Antibody variants against a GYD domain-containing protein

The target was a GYD domain-containing protein: MPAYITLINFTDQGARTIKGSPDRFEAFKTAAESKGVTVKSVHWTLGAYDLVLVTEGPEDALMTLSLQTASLGNVRTQTLRGFTVTEMRKLLAGLP

The starting antibody Fv, numbered sequentially along each chain, was: VH: QITLKESGPTLVKPTQTLTLTCTVSGFSLTGYGVHWIRQPPGKALEWLGVIYATGHKRYNAAFMSRLTITKDNSKNQVVLTMNNMDPVDTATYYCARMHFLQPLIAYWGQGTLVTVSS VL: DIQMTQSPSSLSASVGDRVTITCKASQDIAQAVAWYQQKPGKAPKLLIYDANKRQTGVPDRFSGSGYGTDFTFTISSLQPEDIATYFCQQNLLYPRTFGQGTKLEIK

In silico complex, binder last:
């Protein structure tokens, strides 16, 4: 399954309700897994981002979940399509 | 159609263990969490706890020592167990489904009245 | 635990009236309040979440507002089927806590 790395910042609403963030994550994980998106890891981070999420799953399910999550108004996200070492070896084997 | 239905004994004696079963339909317990809430006669609702679809649990600290929430995904059942019942535990007990994507109590069962008396 | 203090405890109004119910939280909960309707012998029904968002299928006459500690629930034009008890609930922290309820009757 494709892997994704999601870099997350809280909106003003999300930051003001920060004490609820872990429970919002548990609800998200539940919803994501019901749609075939596995949550591999989550970390609340120092620095330029507030939360980093690693998932695997179908791209259309991830996109739909991202839109639904955004509409709740607590976060803004940037998502990177990630390739594992194994996936990269397969891609590199196809190079001349 | 989302439904939740609470079942179990309507009369329990003091010191006994209460077991209530929430049977769900219209959704999968692998995709949604379930809350338990109770309402003593003439009093405000009291939140008891939640079991998430992952099996992770949160309990109200006031009941934590005698409360257990479990589930069986294949039977569509969530089970509340409360030890050492007392007449003050007389209440209507509800199970409720969590909202999609957030830890909000969204869809409630009809509730079942449990009376604790000698 | 966050205490939710709801007022009034009961309210009588005529069909077509604007009805307002208030709820005060014992600490800042930002927008994290929900409002429920419970008819006698029936399950509670979620009407409003995040202070001002209507749940799917809830008529436009139901609305909510507020931020921080003071929250308002409004029925813009009371209908006969709106006879019920209404509760606020804070949705920031566990344990979830509820207002005492407002019993609404038609004159």
């Amino acid at each position: 399954m494709p892997a994704y790395i999601t870099l997350i910042n809280f909106t003003d609403q999300g930051a003001r309700t920060i004490k609820g963030s872990p429970d919002r994550f548990e609800a998200f994980k539940t919803a994501a897994e019901s749609k075939g998106v596995t949550v591999k890891s989550v970390h609340w981070t120092l620095g330029a981002y507030d939360l980093v999420l690693v998932t695997e799953g179908p791209e259309d399910a991830l996109m739909t979940l991202s839109l639904q999550t955004a509409s709740l108004g607590n976060v803004r996200t940037q998502t990177l399509r990630g390739f594992t070492v194994t996936e990269m070896r397969k891609l590199l084997a196809g190079l001349p | 159609q989302i439904t939740l239905k609470e079942s179990g004994p309507t009369l329990v004696k003091p010191t006994q263990t209460l077991t209530l079963t929430c049977t769900v339909s219209g959704f999968s317990l692998t995709g949604y969490g379930v809350h338990w809430i109770r309402q003593p006669p003439g009093k405000a609702l009291e939140w008891l706890g939640v079991i998430y679809a992952t099996g992770h649990k949160r309990y109200n600290a006031a009941f934590m020592s005698r409360l257990t929430i479990t589930k069986d995904n294949s039977k569509n059942q969530v089970v509340l167990t409360m030890n050492n019942m007392d007449p003050v535990d007389t209440a209507t007990y509800y199970c409720a489904r969590m909202h999609f994507l957030q830890p909000l109590i969204a869809y409630w069962g009809q509730g079942t009245l449990v009376t604790v008396s000698s | 635990d966050i205490q939710m203090t709801q007022s009034p405890s009961s309210l009588s109004a005529s069909v077509g009236d604007r009805v307002t119910i208030t709820c005060k939280a014992s600490q800042d909960i930002a927008q994290a309040v929900a409002w429920y309707q419970q008819k006698p012998g029936k399950a509670p029904k979620l009407l409003i979440y995040d202070a001002n968002k209507r749940q799917t299928g809830v008529p436009d006459r139901f609305s909510g507002s507020g931020y921080g500690t003071d929250f308002t629930f409004t029925i813009s034009s009371l209908q006969p089927e709106d006879i019920a008890t209404y509760f606020c609930q804070q949705n920031l922290l566990y344990p979830r806590t509820f207002g005492q309820g407002t019993k609404l009757e038609i004159k």

All structures and outcomes here were computed rather than measured, and real binding may differ.

The first mutant combined heavy T30A, heavy P103L and light Y94T, which on this prediction would make binding weaker. In the starting design, heavy Pro103 in CDR-H3 lay against target Asp23, Arg24 and Ala27, light Tyr94 also met Asp23, and heavy Thr30 grazed target Thr30. The mutant could not be placed reliably on the target, and no single replacement could be blamed.

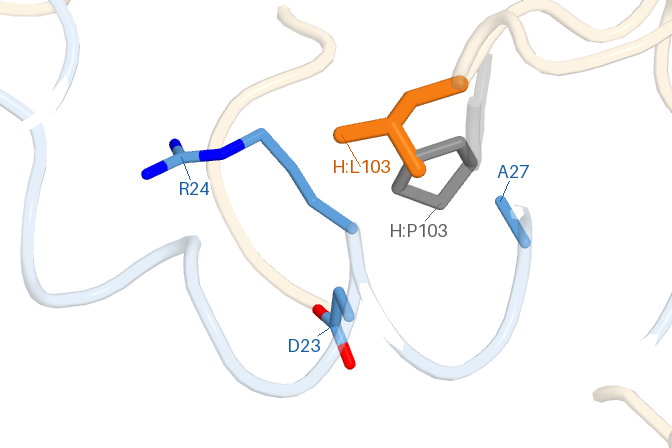
Heavy P103L is shown with the old side chain in gray, the new one in orange, and target Asp23, Arg24 and Ala27 in blue. The close-ups each come from a single predicted structure, whose polar contacts are dashed; some don't hold up in repeat predictions, and the text doesn't count them.

The form carrying heavy G31T and Y32L was predicted to grip the target less tightly than the starting design. Both original CDR-H1 residues sat at the edge of the interface, Gly31 brushing target Thr30, Ala31 and Ser34, and Tyr32 brushing target Thr30. The mutant had no dependable pose, and such faint contacts did not explain the loss.

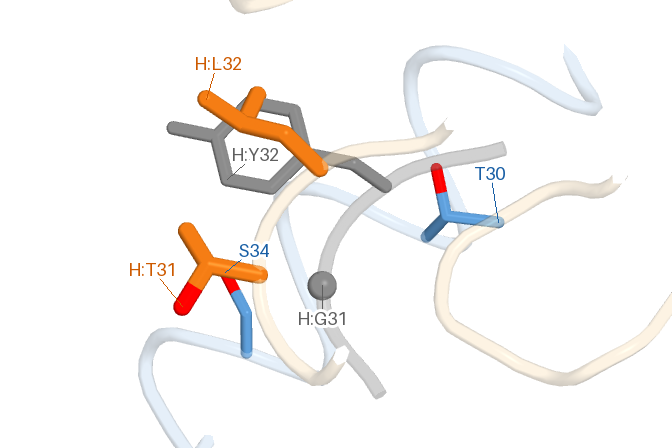
Heavy G31T and Y32L are shown with target Thr30 and Ser34.

Heavy Y52R and F100Y were tried together, and modelled binding dropped. Heavy Tyr52 in CDR-H2 had hydrogen-bonded to target Asp23 and rested on Glu26, while heavy Phe100 had lain against target Ala31, Lys35 and Leu65. Both replacements made these side chains more polar, but their new contacts were uncertain.

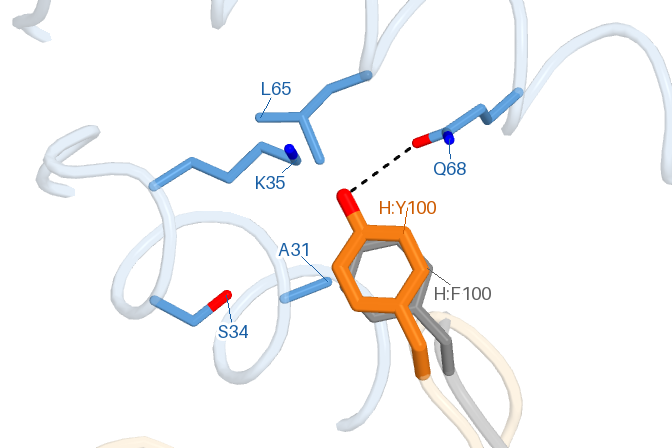
Heavy F100Y is shown with target Ala31, Ser34, Lys35, Leu65 and Gln68.

Heavy Y32W with Y52F yielded a binder expected to hold the target less firmly than the starting design. One replacement enlarged a ring that had skimmed target Thr30, and the other removed the hydroxyl available to target Asp23. No trustworthy pose emerged, and the two effects could not be separated.

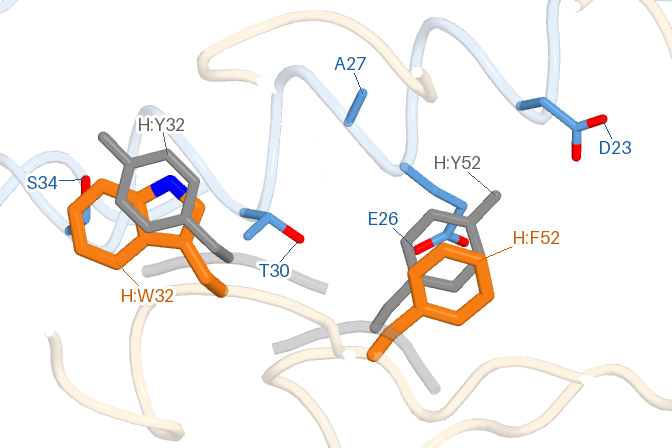
Heavy Y52F and Y32W appear beside target Asp23, Glu26, Ala27, Thr30 and Ser34.

With heavy T30R and light A32L, the binder was predicted to bind more avidly, and this mutant became the current lead. Light Ala32 in CDR-L1 had made no steady contact, whereas leucine reached target Thr17, plausibly because a longer nonpolar side chain bridged a gap. Heavy Arg30 remained peripheral, grazing target Ser34 as well as Thr30, and heavy Phe100 lost its contact with target Leu65. Neither replacement was tested alone.

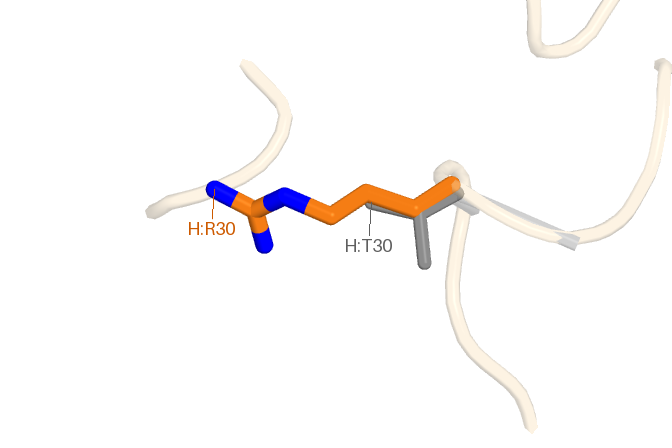
Heavy T30R is shown with no target residue near enough to be drawn.

Heavy F100W, light I29R and light L32V would, on this prediction, make binding much weaker than in the current lead. Heavy Phe100 had rested on target Ala31 and Lys35, while light Leu32 pressed against target Thr17 and light Ile29 just reached it. Shortening the leucine or adding a charge nearby might have disturbed that patch, but there was no reliable pose to check this against.

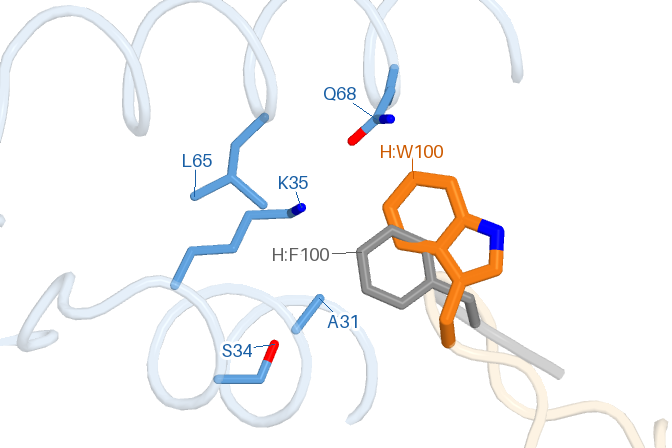
Heavy F100W is shown with target Ala31, Ser34, Lys35, Leu65 and Gln68.

The heavy Q102V form was computed to grip the target far less tightly. Heavy Gln102 in CDR-H3 had lain against target Leu72, and the mutant could not be placed with confidence. Valine might seem a natural partner for leucine, but it is shorter than glutamine and branches close to the backbone, so it may have lost reach or distorted the loop.

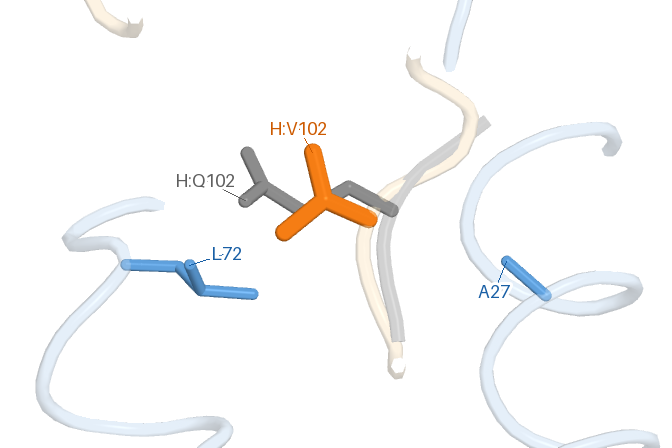
Heavy Q102V appears with target Ala27 and Leu72.

Heavy Y52F was tried alone, and predicted binding fell. Phenylalanine kept the ring that had rested on target Glu26 but lacked the hydroxyl for hydrogen bonding to target Asp23, and the pose became uncertain. This suggested that the hydroxyl was useful, at least in this lead.

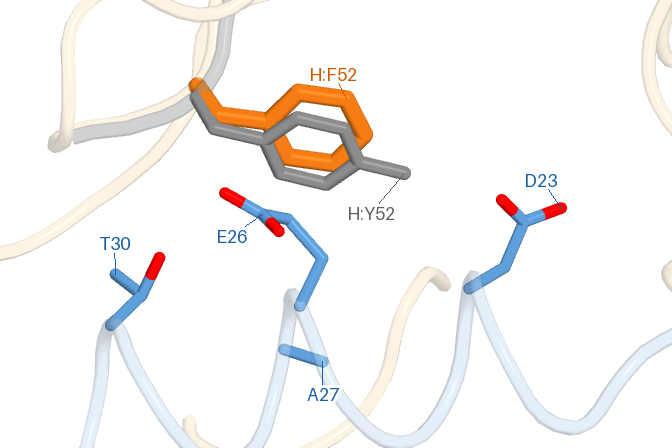
Heavy Y52F is shown with target Asp23, Glu26, Ala27 and Thr30.

Heavy P103K with light Q31N gave a binder expected to hold the target far less firmly than the current lead. Heavy Pro103 had sat against target Asp23, Arg24 and Ala27, and light Gln31 against target Gln13. Lysine may have loosened the loop or repelled target Arg24, and the shorter asparagine may have fallen short of Gln13, though no dependable pose supported either idea.

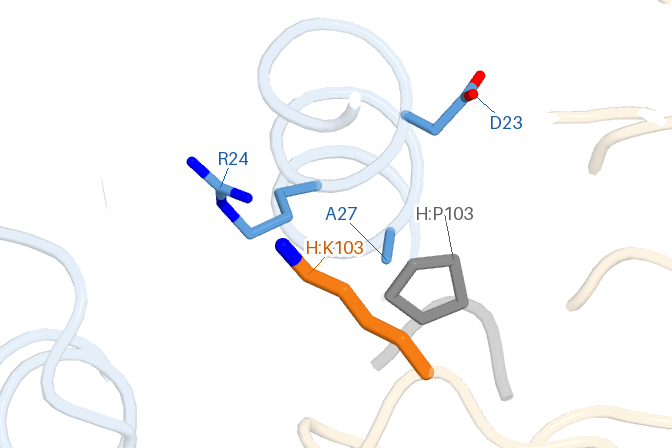
Heavy P103K is laid onto the earlier design's pose beside target Asp23, Arg24 and Ala27.

With heavy F100L and light D28Y, the binder was predicted to bind much less avidly. The first replacement removed the aromatic ring from target Ala31 and Lys35, and the second removed the negative charge that had formed a salt bridge with target Arg16. Either loss could have mattered, and the new contacts were unresolved.

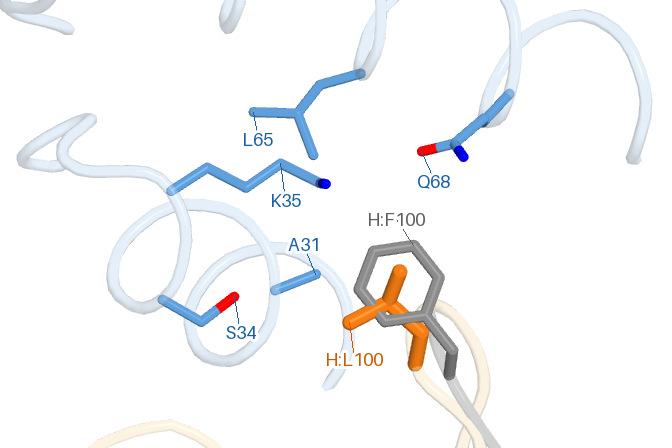
Heavy F100L appears with target Ala31, Ser34, Lys35, Leu65 and Gln68.

On this prediction, heavy A53G would make binding much stronger, and it was carried into the current lead. The alanine in CDR-H2 had pressed on target Thr30, which glycine only brushed. Heavy Thr54 now met that threonine, and heavy Tyr52 gained contact with target Ala27 while losing its hydrogen bond to Asp23, so that bond was evidently dispensable here. Removing the methyl group, or freeing the backbone, probably let the loop settle better against the helix.

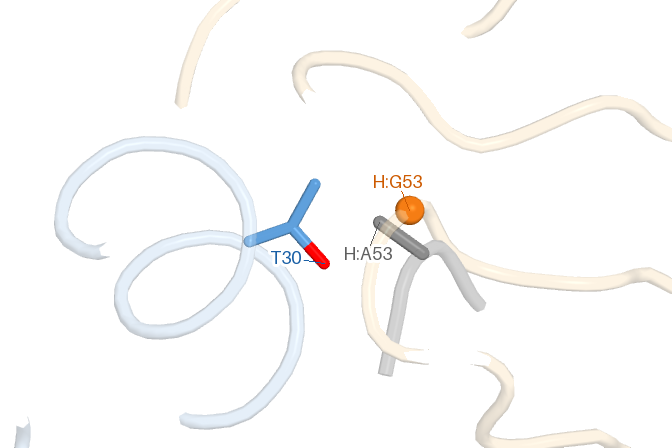
Heavy A53G is shown beside target Thr30.

The form with heavy L29I, H99L and F100W was modelled as gripping more tightly, and it became the current lead. Tryptophan kept the contacts with target Ala31 and Lys35 and added a hydrogen bond to target Gln68, consistent with its ring NH, which phenylalanine lacks. Heavy positions 29 and 99 made no steady contact before or after, but could have helped through loop shape. Heavy Tyr52 traded target Ala27 for Thr30, and heavy Leu101 lost target Leu72. F100W had also appeared in a mutant that fared much worse, a reminder that a combined result says little about each replacement.

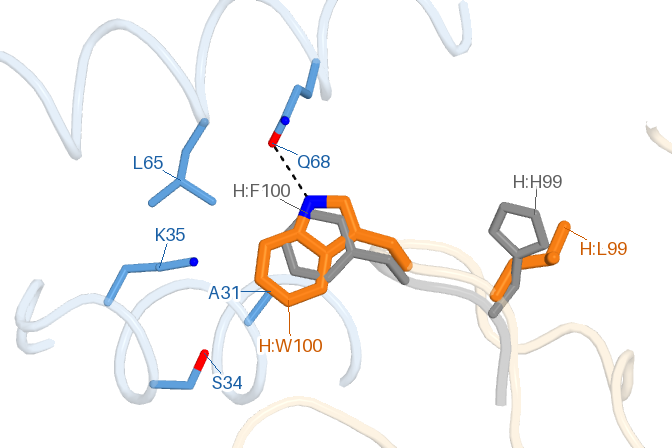
Heavy F100W and H99L are shown with target Ala31, Ser34, Lys35, Leu65 and Gln68.

Heavy G31N and Y52R were tried next, and computed binding dropped sharply. Heavy Asn31 settled on target Ser34, which glycine had only grazed. Heavy Arg52 kept target Glu26, lost Thr30 and formed a salt bridge with Asp23, which also gained a salt bridge from light Arg96 and a hydrogen bond from light Tyr94. However, heavy Arg58 lost its own bridge to that aspartate, heavy Met98 left target Ala27, and heavy Leu101 exchanged target Ala31 for Leu72. The new polar contacts apparently did not repay the disruption.

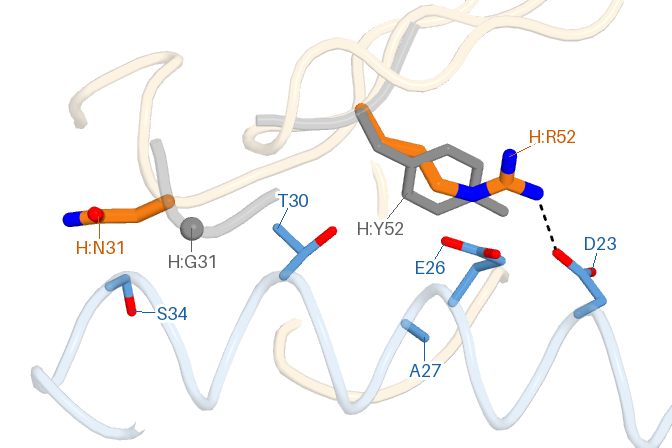
Heavy Y52R and G31N appear with target Asp23, Glu26, Ala27, Thr30 and Ser34.

With heavy G31A, the binder was expected to bind about as before, and the current lead was kept. Like glycine, alanine only skimmed target Thr30, Ala31 and Ser34, although heavy Tyr52 lost its contact with target Thr30. There seemed to be room for a methyl group at this edge, but little to gain from it.

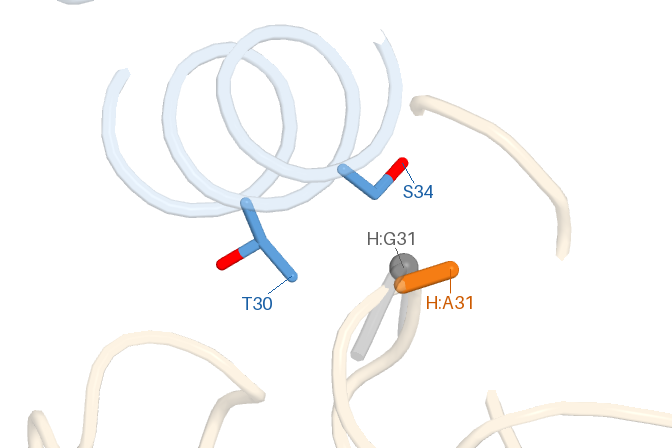
Heavy G31A is shown with target Thr30 and Ser34.

Heavy M98L with W100Y yielded a binder predicted to grip less firmly than the current lead. Tyrosine preserved the contacts with target Ala31 and Lys35 and the hydrogen bond to Gln68, and also leaned on that glutamine. Leucine lost the contact that methionine had made with target Ala27, perhaps through its shorter reach. Elsewhere, heavy Leu101 regained target Leu72, but heavy Tyr52 lost target Thr30 and light Leu92 lost target Lys19. The decline could not be assigned to either replacement alone.

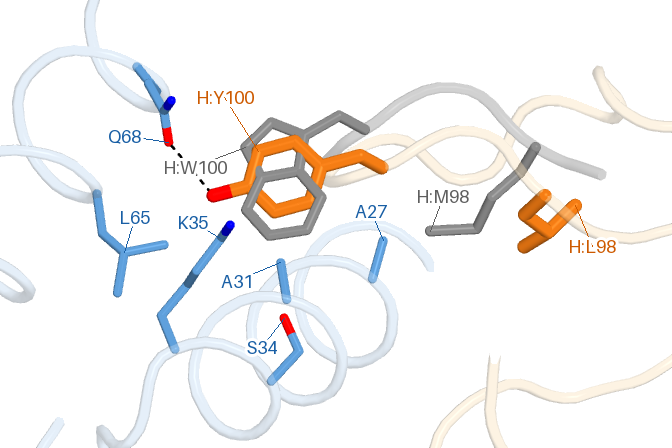
Heavy W100Y and M98L are shown with target Ala27, Ala31, Lys35 and Gln68 among their neighbors.

The best design overall carried heavy L29I, T30R, A53G, H99L and F100W with light A32L, and was predicted to bind far better than the start, with a confidently modelled interface: VH: QITLKESGPTLVKPTQTLTLTCTVSGFSIRGYGVHWIRQPPGKALEWLGVIYGTGHKRYNAAFMSRLTITKDNSKNQVVLTMNNMDPVDTATYYCARMLWLQPLIAYWGQGTLVTVSS VL: DIQMTQSPSSLSASVGDRVTITCKASQDIAQLVAWYQQKPGKAPKLLIYDANKRQTGVPDRFSGSGYGTDFTFTISSLQPEDIATYFCQQNLLYPRTFGQGTKLEIK

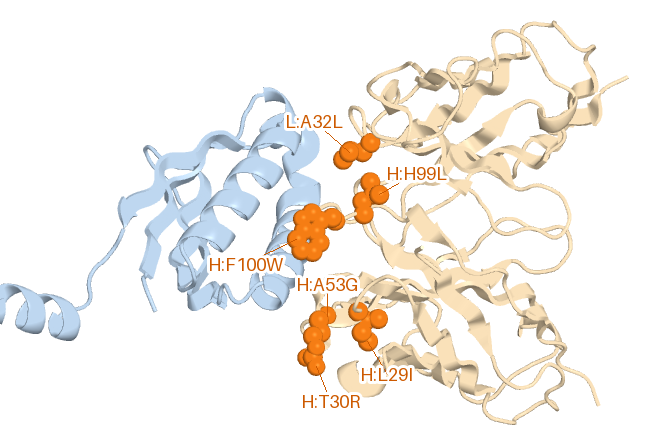
The whole final complex is shown with the target in pale blue, the binder in pale orange and the side chains that differ from the start as orange spheres.

The predictions favored a binder that laid CDR-H3 closely against the target's helices. Heavy Met98 met target Ala27, heavy Leu101 met target Phe28, Ala31 and Gln68, heavy Gln102 met target Leu72, and heavy Pro103 met target Asp23 and Arg24. At heavy 100, the best design used a large aromatic side chain that could also hydrogen-bond to target Gln68. In CDR-H2, the clearest preferences were glycine at heavy 53 and tyrosine over phenylalanine at heavy 52, alongside heavy Thr54 and His56 at target Glu26 and the positive heavy Arg58 at target Asp23. On the light chain, the favored design set Leu32, Leu92 and Leu93 against the patch formed by target Thr17 and Lys19.

The predictions argued most directly against valine at heavy 102. With less certainty, because the replacements came in groups, they also discouraged arginine at heavy 52, shortening heavy Met98, giving up heavy Pro103 or the ring at heavy 100, and removing the light Asp28 charge opposite target Arg16.